The target is a plasmid stabilization system protein from an unclassified Candidatus Bathyarchaeota archaeon, or possibly one domain of it. The site spans a strand and neighbouring helices, where hydrophobic side chains lie among charged ones.

Target sequence: MGSKLASFWTAKFTGTFKRGYKRLSGGVRRRVETAIEMLLSSKDPRKEGHRLHGPWEGCYSYEIGLKHRLIYKVEFERKEIEFLAVGTHKIY

The binder is an antibody Fv, which starts as: VH: EVQLLESGGGLVQPGGSLRLSCAASGFTLSDHAVSWVRQAPGKGLEWVSAIMRSGRFAYYADSVKGRFTISRDNSKNTLYLQMNSLRDEDTAVYYCAKGNDFFSFLHLADWGQGTLVTVSS VL: DIQMTQSPSSLSASVGDRVTITCQASQDIDDSLNWYQQRPGKAPKLLIFEATKLQTGVPSRFSGSGSGTDFTFTISSLQPEDIATYYCQQSYIFPYTFGQGTKLEIK

Structure prediction before any mutation:
């Protein structure tokens, strides 16, 4: 159980993401952690969230419970997911 | 008081196996991501492996993938590193380390004192 | 993998001197840079995380600056107990690579 030996995607974390993460309650942090693990193991992380437009063009949003969003970008050629922000709808 | 204590190091032949333990006290191990970092004699630090807080995912440096397995026993508050197919270049002091949140394997605030693994023929 | 290059590889300085160590990443790592101190025979100790943030209990003579690819670690007034090897580490993308280290000696 402990390790699923292969992660399909490599994570990158921006400073904005880290600051938003630190402001979250412990319960929300755990849900964000689960979402990140799911995205990193997904064959196509874009299908797990909703495509964003405008200032966030090319990025995706994954819902964390009812109030929180995880913003990420997928770099297919490098097999990387960049986690850009997390928080309430105000992060848009 | 937060403490991490590594054990299980020793002398082993190439191709052999060894299991390292890291006993945690003063905190609950399953509340943290935890890492193994090694240091060959006279050399710098090399990140080896980490296990995420959930215990569902582990990460490995390319140099150890397929040979090393990180795991955790929450009932014993202990982290393990199973090392198989050992090579001369795996000779190092092995440290366990953690930070204070999910990304605690990103910056390592608490370290054990290390345990020496020597791989020689 | 992101390569982390420290400069200098070693240096000697006098007590009271201002000491500067630099760390260069092979690609943009935002502020995801940590600094560690390792005294001879001891485990590493975290000094700075997220490029500029001082770890609890670390003396204020230690500081960090920079973002992107170029980072600087400074000891404002060198003390005898600062004899150690110093490592930077990027925490932006797996694997979380360390610099090669900078050995600091007191004249």
């Amino acid at each position: 159980m402990g390790s699923k030996l292969a992660s399909f995607w490599t994570a990158k974390f921006t400073g904005t993401f880290k600051r938003g993460y630190k402001r979250l309650s412990g319960g929300v942090r755990r849900r964000v952690e689960t979402a990140i693990e799911m995205l990193l193991s997904s064959k196509d992380p874009r299908k797990e969230g909703h495509r964003l437009h405008g200032p966030w063009e090319g990025c995706y949003s994954y819902e964390i419970g009812l109030k929180h969003r995880l913003i990420y970008k997928v770099e297919f050629e490098r097999k990387e997911i960049e986690f850009l922000a997390v928080g309430t709808h105000k992060i848009y | 008081e937060v403490q991490l204590l590594e054990s299980g190091g020793g002398l082993v032949q190439p191709g052999g196996s060894l299991r390292l333990s890291c006993a945690a006290s003063g905190f609950t191990l399953s509340d943290h991501a935890v890492s193994w970092v090694r240091q060959a004699p006279g050399k710098g630090l090399e990140w080896v492996s980490a296990i995420m807080r959930s215990g569902r995912f582990a990460y490995y440096a390319d140099s150890v993938k397929g040979r090393f397995t990180i795991s955790r026993d929450n009932s014993k508050n202990t982290l393990y590193l199973q090392m198989n197919s050992l090579r001369d270049e795996d000779t190092a002091v092995y440290y366990c380390a953690k930070g204070n949140d999910f990304f605690s394997f990103l910056h390592l605030a608490d370290w054990g004192q290390g345990t020496l693994v020597t791989v020689s023929s | 993998d992101i390569q982390m290059t420290q400069s200098p590889s070693s240096l000697s300085a006098s007590v009271g001197d201002r000491v500067t160590i630099t760390c260069q990443a092979s690609q943009d790592i935002d502020d995801s840079l940590n600094w560690y101190q390792q005294r001879p025979g001891k485990a590493p100790k975290l000094l700075i995380f997220e490029a500029t943030k001082l770890q609890t209990g670390v003396p204020s003579r230690f500081s960090g600056s920079g973002s992107g690819t170029d980072f600087t670690f400074t000891i404002s007034s060198l003390q005898p107990e600062d004899i150690a090897t110093y490592y930077c580490q990027q925490s932006y993308i797996f694997p979380y690579t360390f610099g090669q280290g900078t050995k600091l000696e007191i004249k």

Every structure and every change in binding here is a computed prediction, unconfirmed by measurement. Numbering runs sequentially along each chain. Binder residues are marked VH or VL, and unmarked residues belong to the target. Each mutant is built on the current lead and compared with it, beginning with the starting design.

## VL Y96W

Does VL Y96W improve binding, or is it a liability? It is predicted to be a serious liability. VL Tyr96, in CDR-L3, has no lasting contact with the target, yet with tryptophan there the complex cannot be modelled reliably. Contacts do not explain this, though the larger ring may crowd the binder's own loops. We keep the tyrosine.

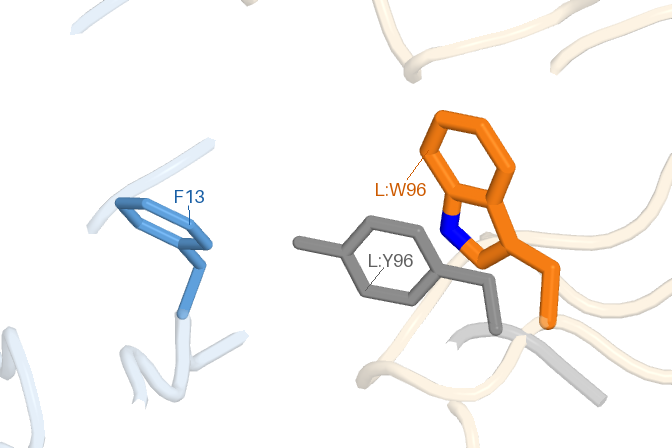
VL Y96W near Phe13, with the old side chain in gray, the new one in orange and the target in blue. Dashes in these pictures mark polar contacts in a single prediction; the text goes by what most predictions agree on, which may be fewer bonds.

## VH F103A

What should we expect of VH F103A for complex formation? It is predicted to be strongly disfavoured. VH Phe103, in CDR-H3, rests against Phe13, Phe17 and Tyr21, and the alanine mutant finds no dependable position on the target. A methyl group is probably too small to cover this aromatic patch, so the swap is dropped.

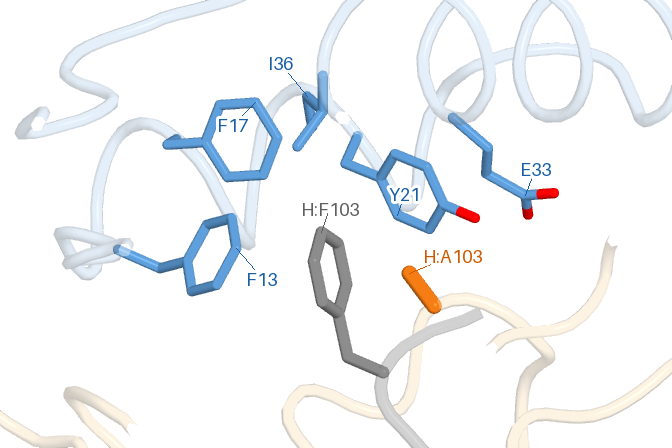
VH F103A laid onto the earlier design's pose, with Phe13, Phe17, Tyr21, Glu33 and Ile36.

## VL S91I

Does VL S91I impair binding? Yes, severely, according to the prediction. VL Ser91, in CDR-L3, makes no consistent contact with the target, but isoleucine leaves the binding arrangement uncertain. With no lost contact to blame, we can only suspect that a branched side chain does not fit. The serine stays.

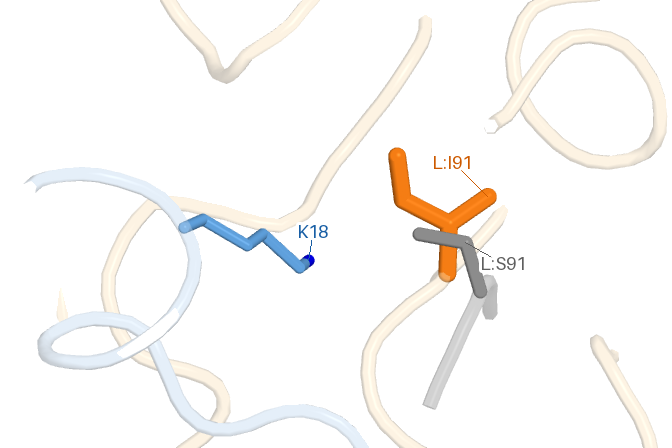
VL S91I, shown with Lys18.

## VH F103W

Is there any binding benefit from VH F103W? The prediction is no benefit and no harm. Where phenylalanine meets Phe13, Phe17 and Tyr21, tryptophan meets Phe13 and Ile36, and VH Phe57 picks up Leu40. The bigger ring seems to trade one hydrophobic contact for another, and the current lead is unchanged.

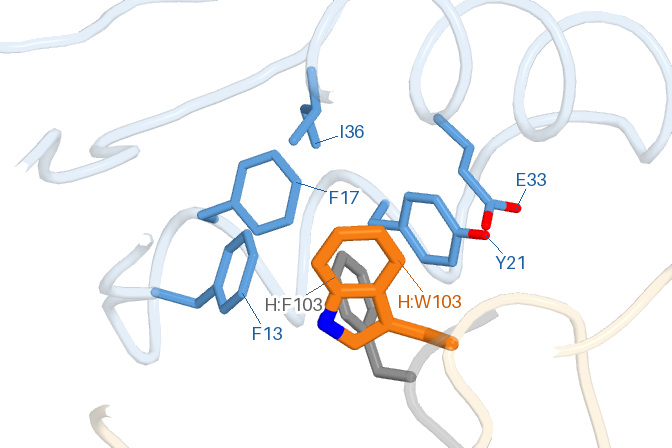
VH F103W among Phe13, Phe17, Tyr21, Glu33 and Ile36.

## VH F57I

Does VH F57I favour binding or disfavour it? The modelling says it favours binding. In CDR-H2, VH Phe57 lies against Glu37 and Ser41, whereas isoleucine keeps Glu37 and reaches Phe8, a more natural partner for a hydrocarbon side chain.

Elsewhere, VH Asp31 gains a salt bridge with Arg30, and VH Arg53 gains a hydrogen bond to Thr34 and a backbone hydrogen bond with Glu37, although VH Phe103 loses Phe17. The smaller residue may let the loop settle more snugly. This mutant becomes the current lead.

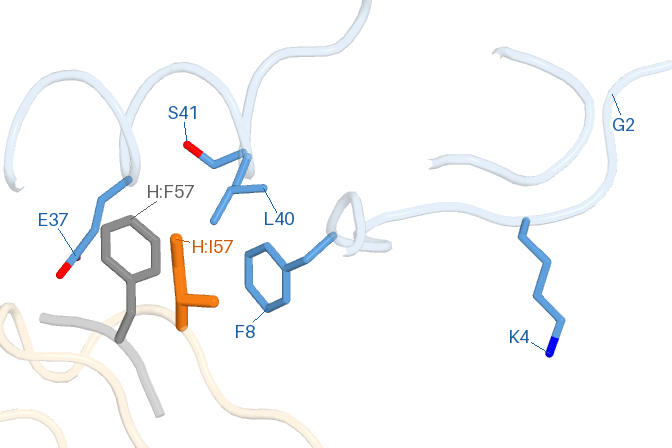
VH F57I, with target residues including Phe8, Glu37, Leu40 and Ser41.

## VH F103V

Does VH F103V improve binding, or is it a liability? Neither; it is predicted to be neutral. VH Phe103 now contacts Phe13, Tyr21, Glu33 and Ile36. Valine only grazes Phe13, but neighbouring VH Phe102 gains Ile36, which may compensate. The position apparently needs some hydrophobic bulk without needing a ring. The current lead stands.

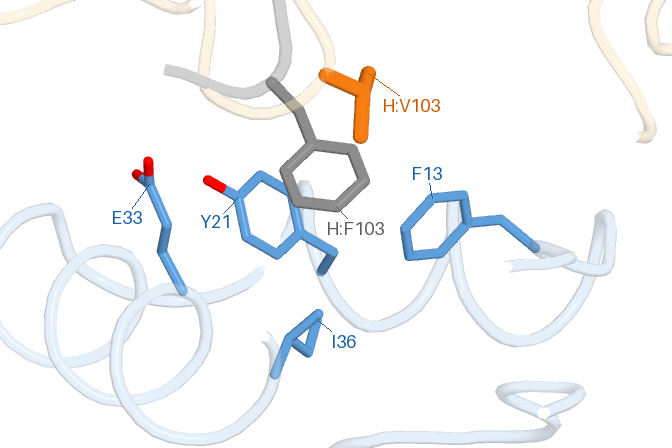
VH F103V beside Phe13, Tyr21, Glu33 and Ile36.

## VH R56I, VH F105P and VL S32T

How will VH R56I, VH F105P and VL S32T together affect complex formation? It is predicted to be heavily disfavoured. In the current lead, VH Arg56 in CDR-H2 brushes Phe8, VH Phe105 in CDR-H3 leans on Phe13, and VL Ser32 in CDR-L1 hydrogen-bonds to Lys18.

The mutant yields no trustworthy complex, so there are no new contacts to read. It removes a charge, stiffens a loop and adds bulk beside a hydrogen bond all at once, and we cannot single out a cause. It is set aside.

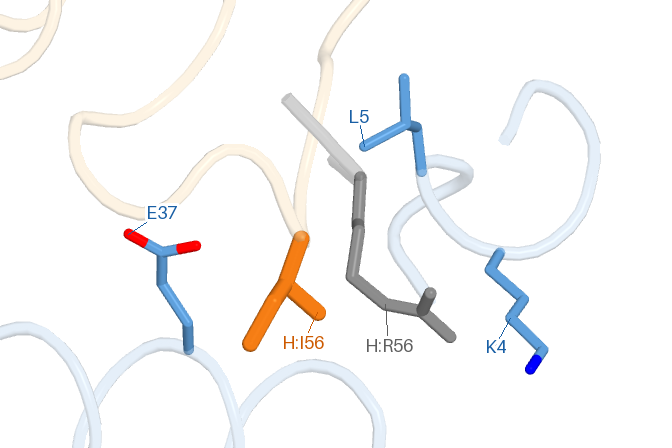
The VH R56I swap, with Lys4, Leu5 and Glu37.

## VL Y92P

Does VL Y92P impair binding? Yes, predicted binding weakens. VL Tyr92, in CDR-L3, lies along Lys12 and hydrogen-bonds to Glu82. Proline has neither the reach nor the hydroxyl and only skims Phe13, while VL Ile93 loses Glu80. The loop's hold on the target's strands appears to loosen, so we keep the tyrosine.

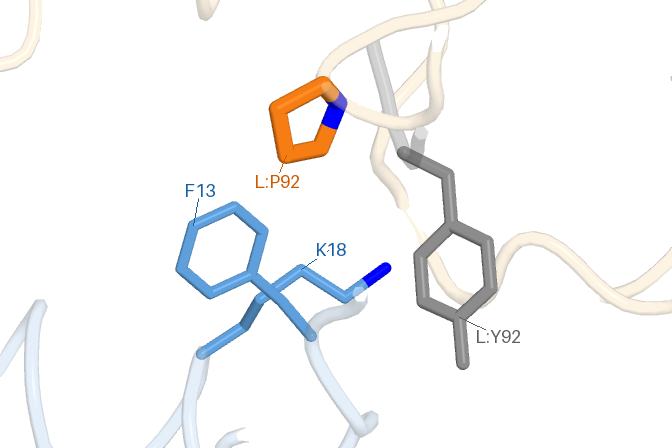
VL Y92P near Phe13 and Lys18, with the old binder laid onto the new pose.

## VH D31L, VL S32K and VL F49D

Do VH D31L, VL S32K and VL F49D bring any binding benefit? None; they are predicted to be a major liability. In CDR-H1, leucine at VH 31 reduces the Arg30 salt bridge to a glancing touch. Lysine at VL 32 loses the hydrogen bond to Lys18 and may be repelled by it. Aspartate at framework position VL 49 gives up a faint contact with Lys22 and forms nothing stable.

The binder also shifts. VH Phe102 gains Ile36, and VH Phe103 exchanges Glu33 for Phe17 and Lys18, but VH Ile57 leaves Phe8 and VH Tyr59 loses its hydrogen bond to the Trp9 backbone. The blame cannot be divided, and none of these swaps is kept.

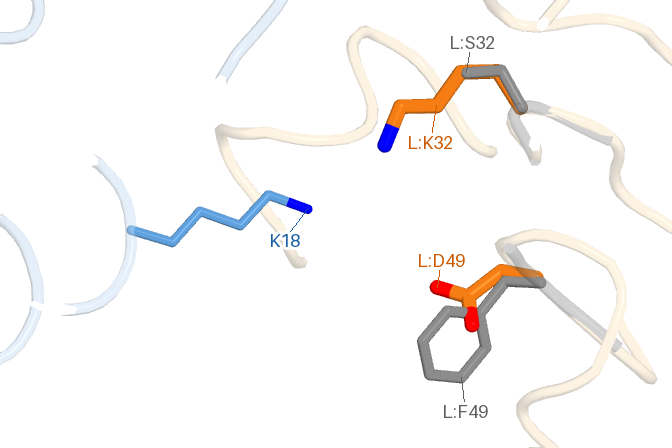
VL S32K and VL F49D with Lys18, the old binder laid onto the new pose.

## VH R53W, VH F103T and VL Y92G

Do VH R53W, VH F103T and VL Y92G favour binding or disfavour it? They are predicted to disfavour it. VH Arg53, in CDR-H2, forms a salt bridge with Glu33 and hydrogen bonds to Thr34 and the Arg30 backbone. Tryptophan loses these and lies against Glu33 and Glu37, keeping the backbone hydrogen bond with Glu37.

The more polar threonine at VH 103 makes no lasting contact. Glycine at VL 92 trades Lys12 and Glu82 for a backbone-to-backbone hydrogen bond with Phe13. Any of these losses could matter, and the current lead remains.

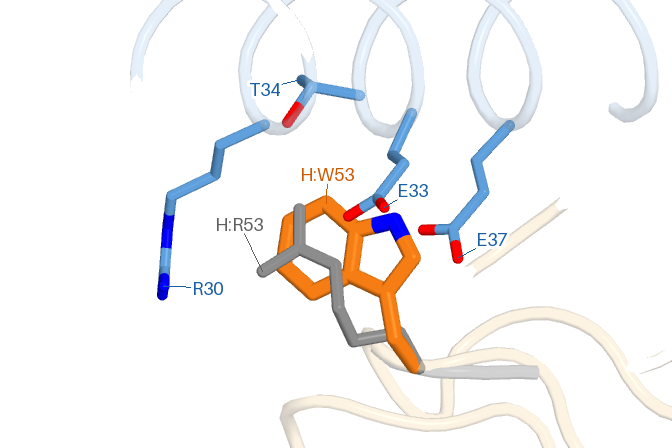
The VH R53W swap, with Arg30, Glu33, Thr34 and Glu37.

## VH F103V, VH F105P and VL I93T

Do VH F103V, VH F105P and VL I93T improve binding, or are they a liability? They are predicted to improve it. Valine at VH 103 keeps Phe13 and Glu33 but gives up Tyr21 and Ile36, and proline at VH 105 lets go of Phe13. In CDR-L3, threonine at VL 93 keeps Lys12 while losing Thr10 and Glu80.

VH Ile57 gains Leu40, but the links from VH Asp31 to Arg30, VH Met52 to Glu37 and VH Arg53 to Thr34 disappear. Contacts hardly explain the gain. Perhaps proline steadies CDR-H3, or threonine suits its polar surroundings. Valine alone is neutral, and neither other swap is isolated, so the credit is shared. All three enter the current lead.

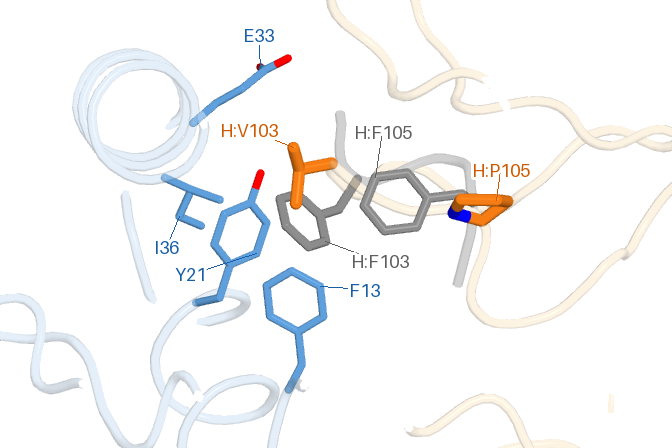
VH F103V and VH F105P, with Phe13, Tyr21, Glu33 and Ile36.

## VL F94M

What does VL F94M do to complex formation? It is predicted to favour it. VL Phe94, in CDR-L3, presses against Thr10, which methionine touches only lightly, and VH Ile57 loses Leu40. A flexible side chain may fit this edge more easily than a rigid ring, but the contacts offer no clear reason. This mutant is now the current lead.

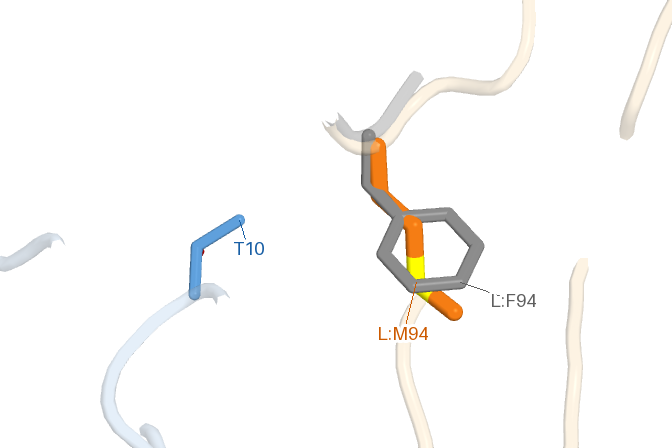
VL F94M next to Thr10.

## VH S104N

Does VH S104N impair binding? Yes, the predicted loss is large. VH Ser104, in CDR-H3, just brushes Phe13. Asparagine makes fuller contact with it, while VL Tyr92 loses its own contact with that ring. A polar amide may be displacing a better-suited aromatic partner, so the serine stays.

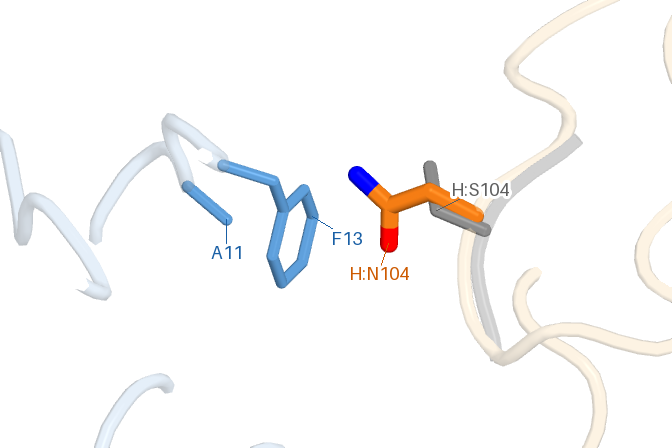
VH S104N beside Ala11 and Phe13.

## VH R53W

Is there any binding benefit from VH R53W alone? None; it is predicted to be a severe liability. VH Arg53 pairs with Glu33, despite the like charge of nearby Arg30, and with tryptophan no convincing complex emerges. Both mutants carrying this swap lose ground, which suggests that a bulky neutral ring is a poor substitute for the salt bridge. We keep the arginine.

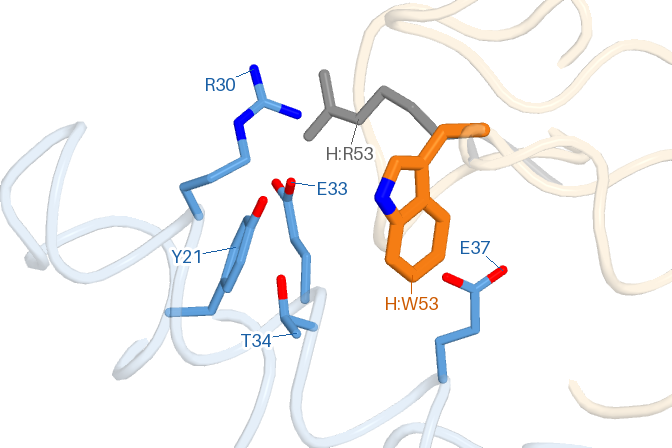
VH R53W, with Tyr21, Arg30, Glu33, Thr34 and Glu37.

## VH L106F

Does VH L106F favour binding or disfavour it? The prediction is that it disfavours binding. VH Leu106, in CDR-H3, lightly touches Phe13 and Lys18, while phenylalanine holds no steady contact.

VH Ile57 gains Leu40 and VH Val103 gains Phe13, but VH Phe102 loses Phe17, VH Val103 loses Glu37, and VL Asp31 loses its salt bridge with Lys18. The ring probably disturbs its neighbours, and the swap is not kept.

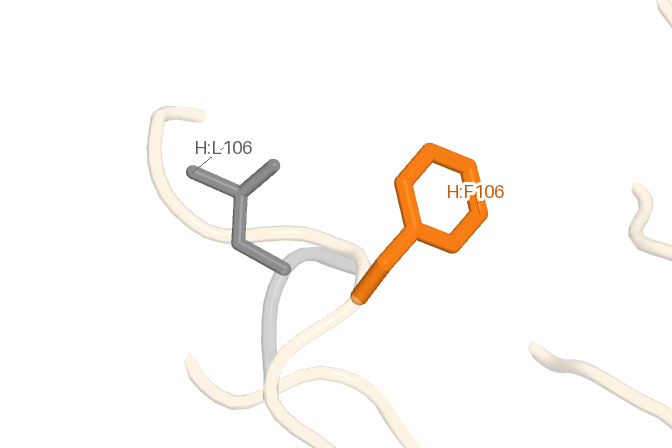
VH L106F, with the old binder laid onto the new pose and no target residue close enough to draw.

## What this target wants

The best design overall carries VH F57I, F103V and F105P with VL I93T and F94M. It is predicted to bind far better than the start, and its modelled interface is confident.

Final sequence: VH: EVQLLESGGGLVQPGGSLRLSCAASGFTLSDHAVSWVRQAPGKGLEWVSAIMRSGRIAYYADSVKGRFTISRDNSKNTLYLQMNSLRDEDTAVYYCAKGNDFVSPLHLADWGQGTLVTVSS VL: DIQMTQSPSSLSASVGDRVTITCQASQDIDDSLNWYQQRPGKAPKLLIFEATKLQTGVPSRFSGSGSGTDFTFTISSLQPEDIATYYCQQSYTMPYTFGQGTKLEIK

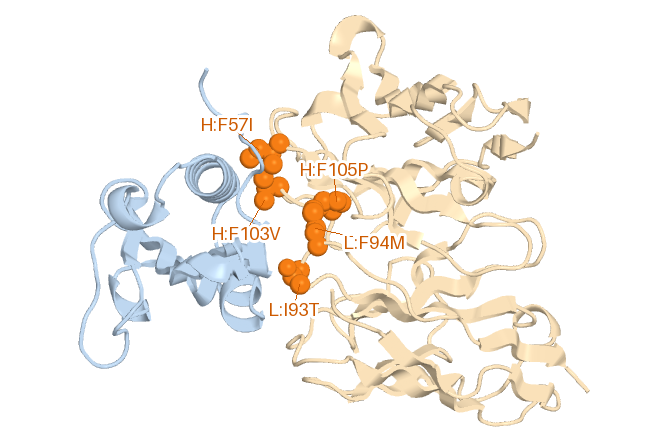
The whole final complex, with the target in pale blue, the binder in pale orange and side chains that differ from the start as orange spheres.

The predictions favour a hydrophobic centre. VH Phe102 covers Phe13, Phe17 and Tyr21, while VH 103 needs at least valine's nonpolar bulk, here against Ile36 and the neighbouring glutamates. To one side, VH Ile57 and VH Tyr59 meet Phe8, and VH Met52 meets Leu40.

Around that centre, they favour matched polar partners: a positive VH Arg53 for Glu33, and VL Tyr92 for Lys12 and Glu82. The final model also pairs VH Arg56 and VH Ser54 with Glu37, VH Asp101 with Arg30, VL Asp31 and VL Ser32 with Lys18, and VL Glu50 with Lys22, though none of these is tested alone.

They argue against removing the tyrosine at VL 92, putting tryptophan at VH 53, or cutting VH 103 back to alanine. They also argue against added bulk at VL 91, VL 96, VH 104 and VH 106, where the larger side chains tried are all predicted to weaken binding, even though the originals have little or no contact with the target.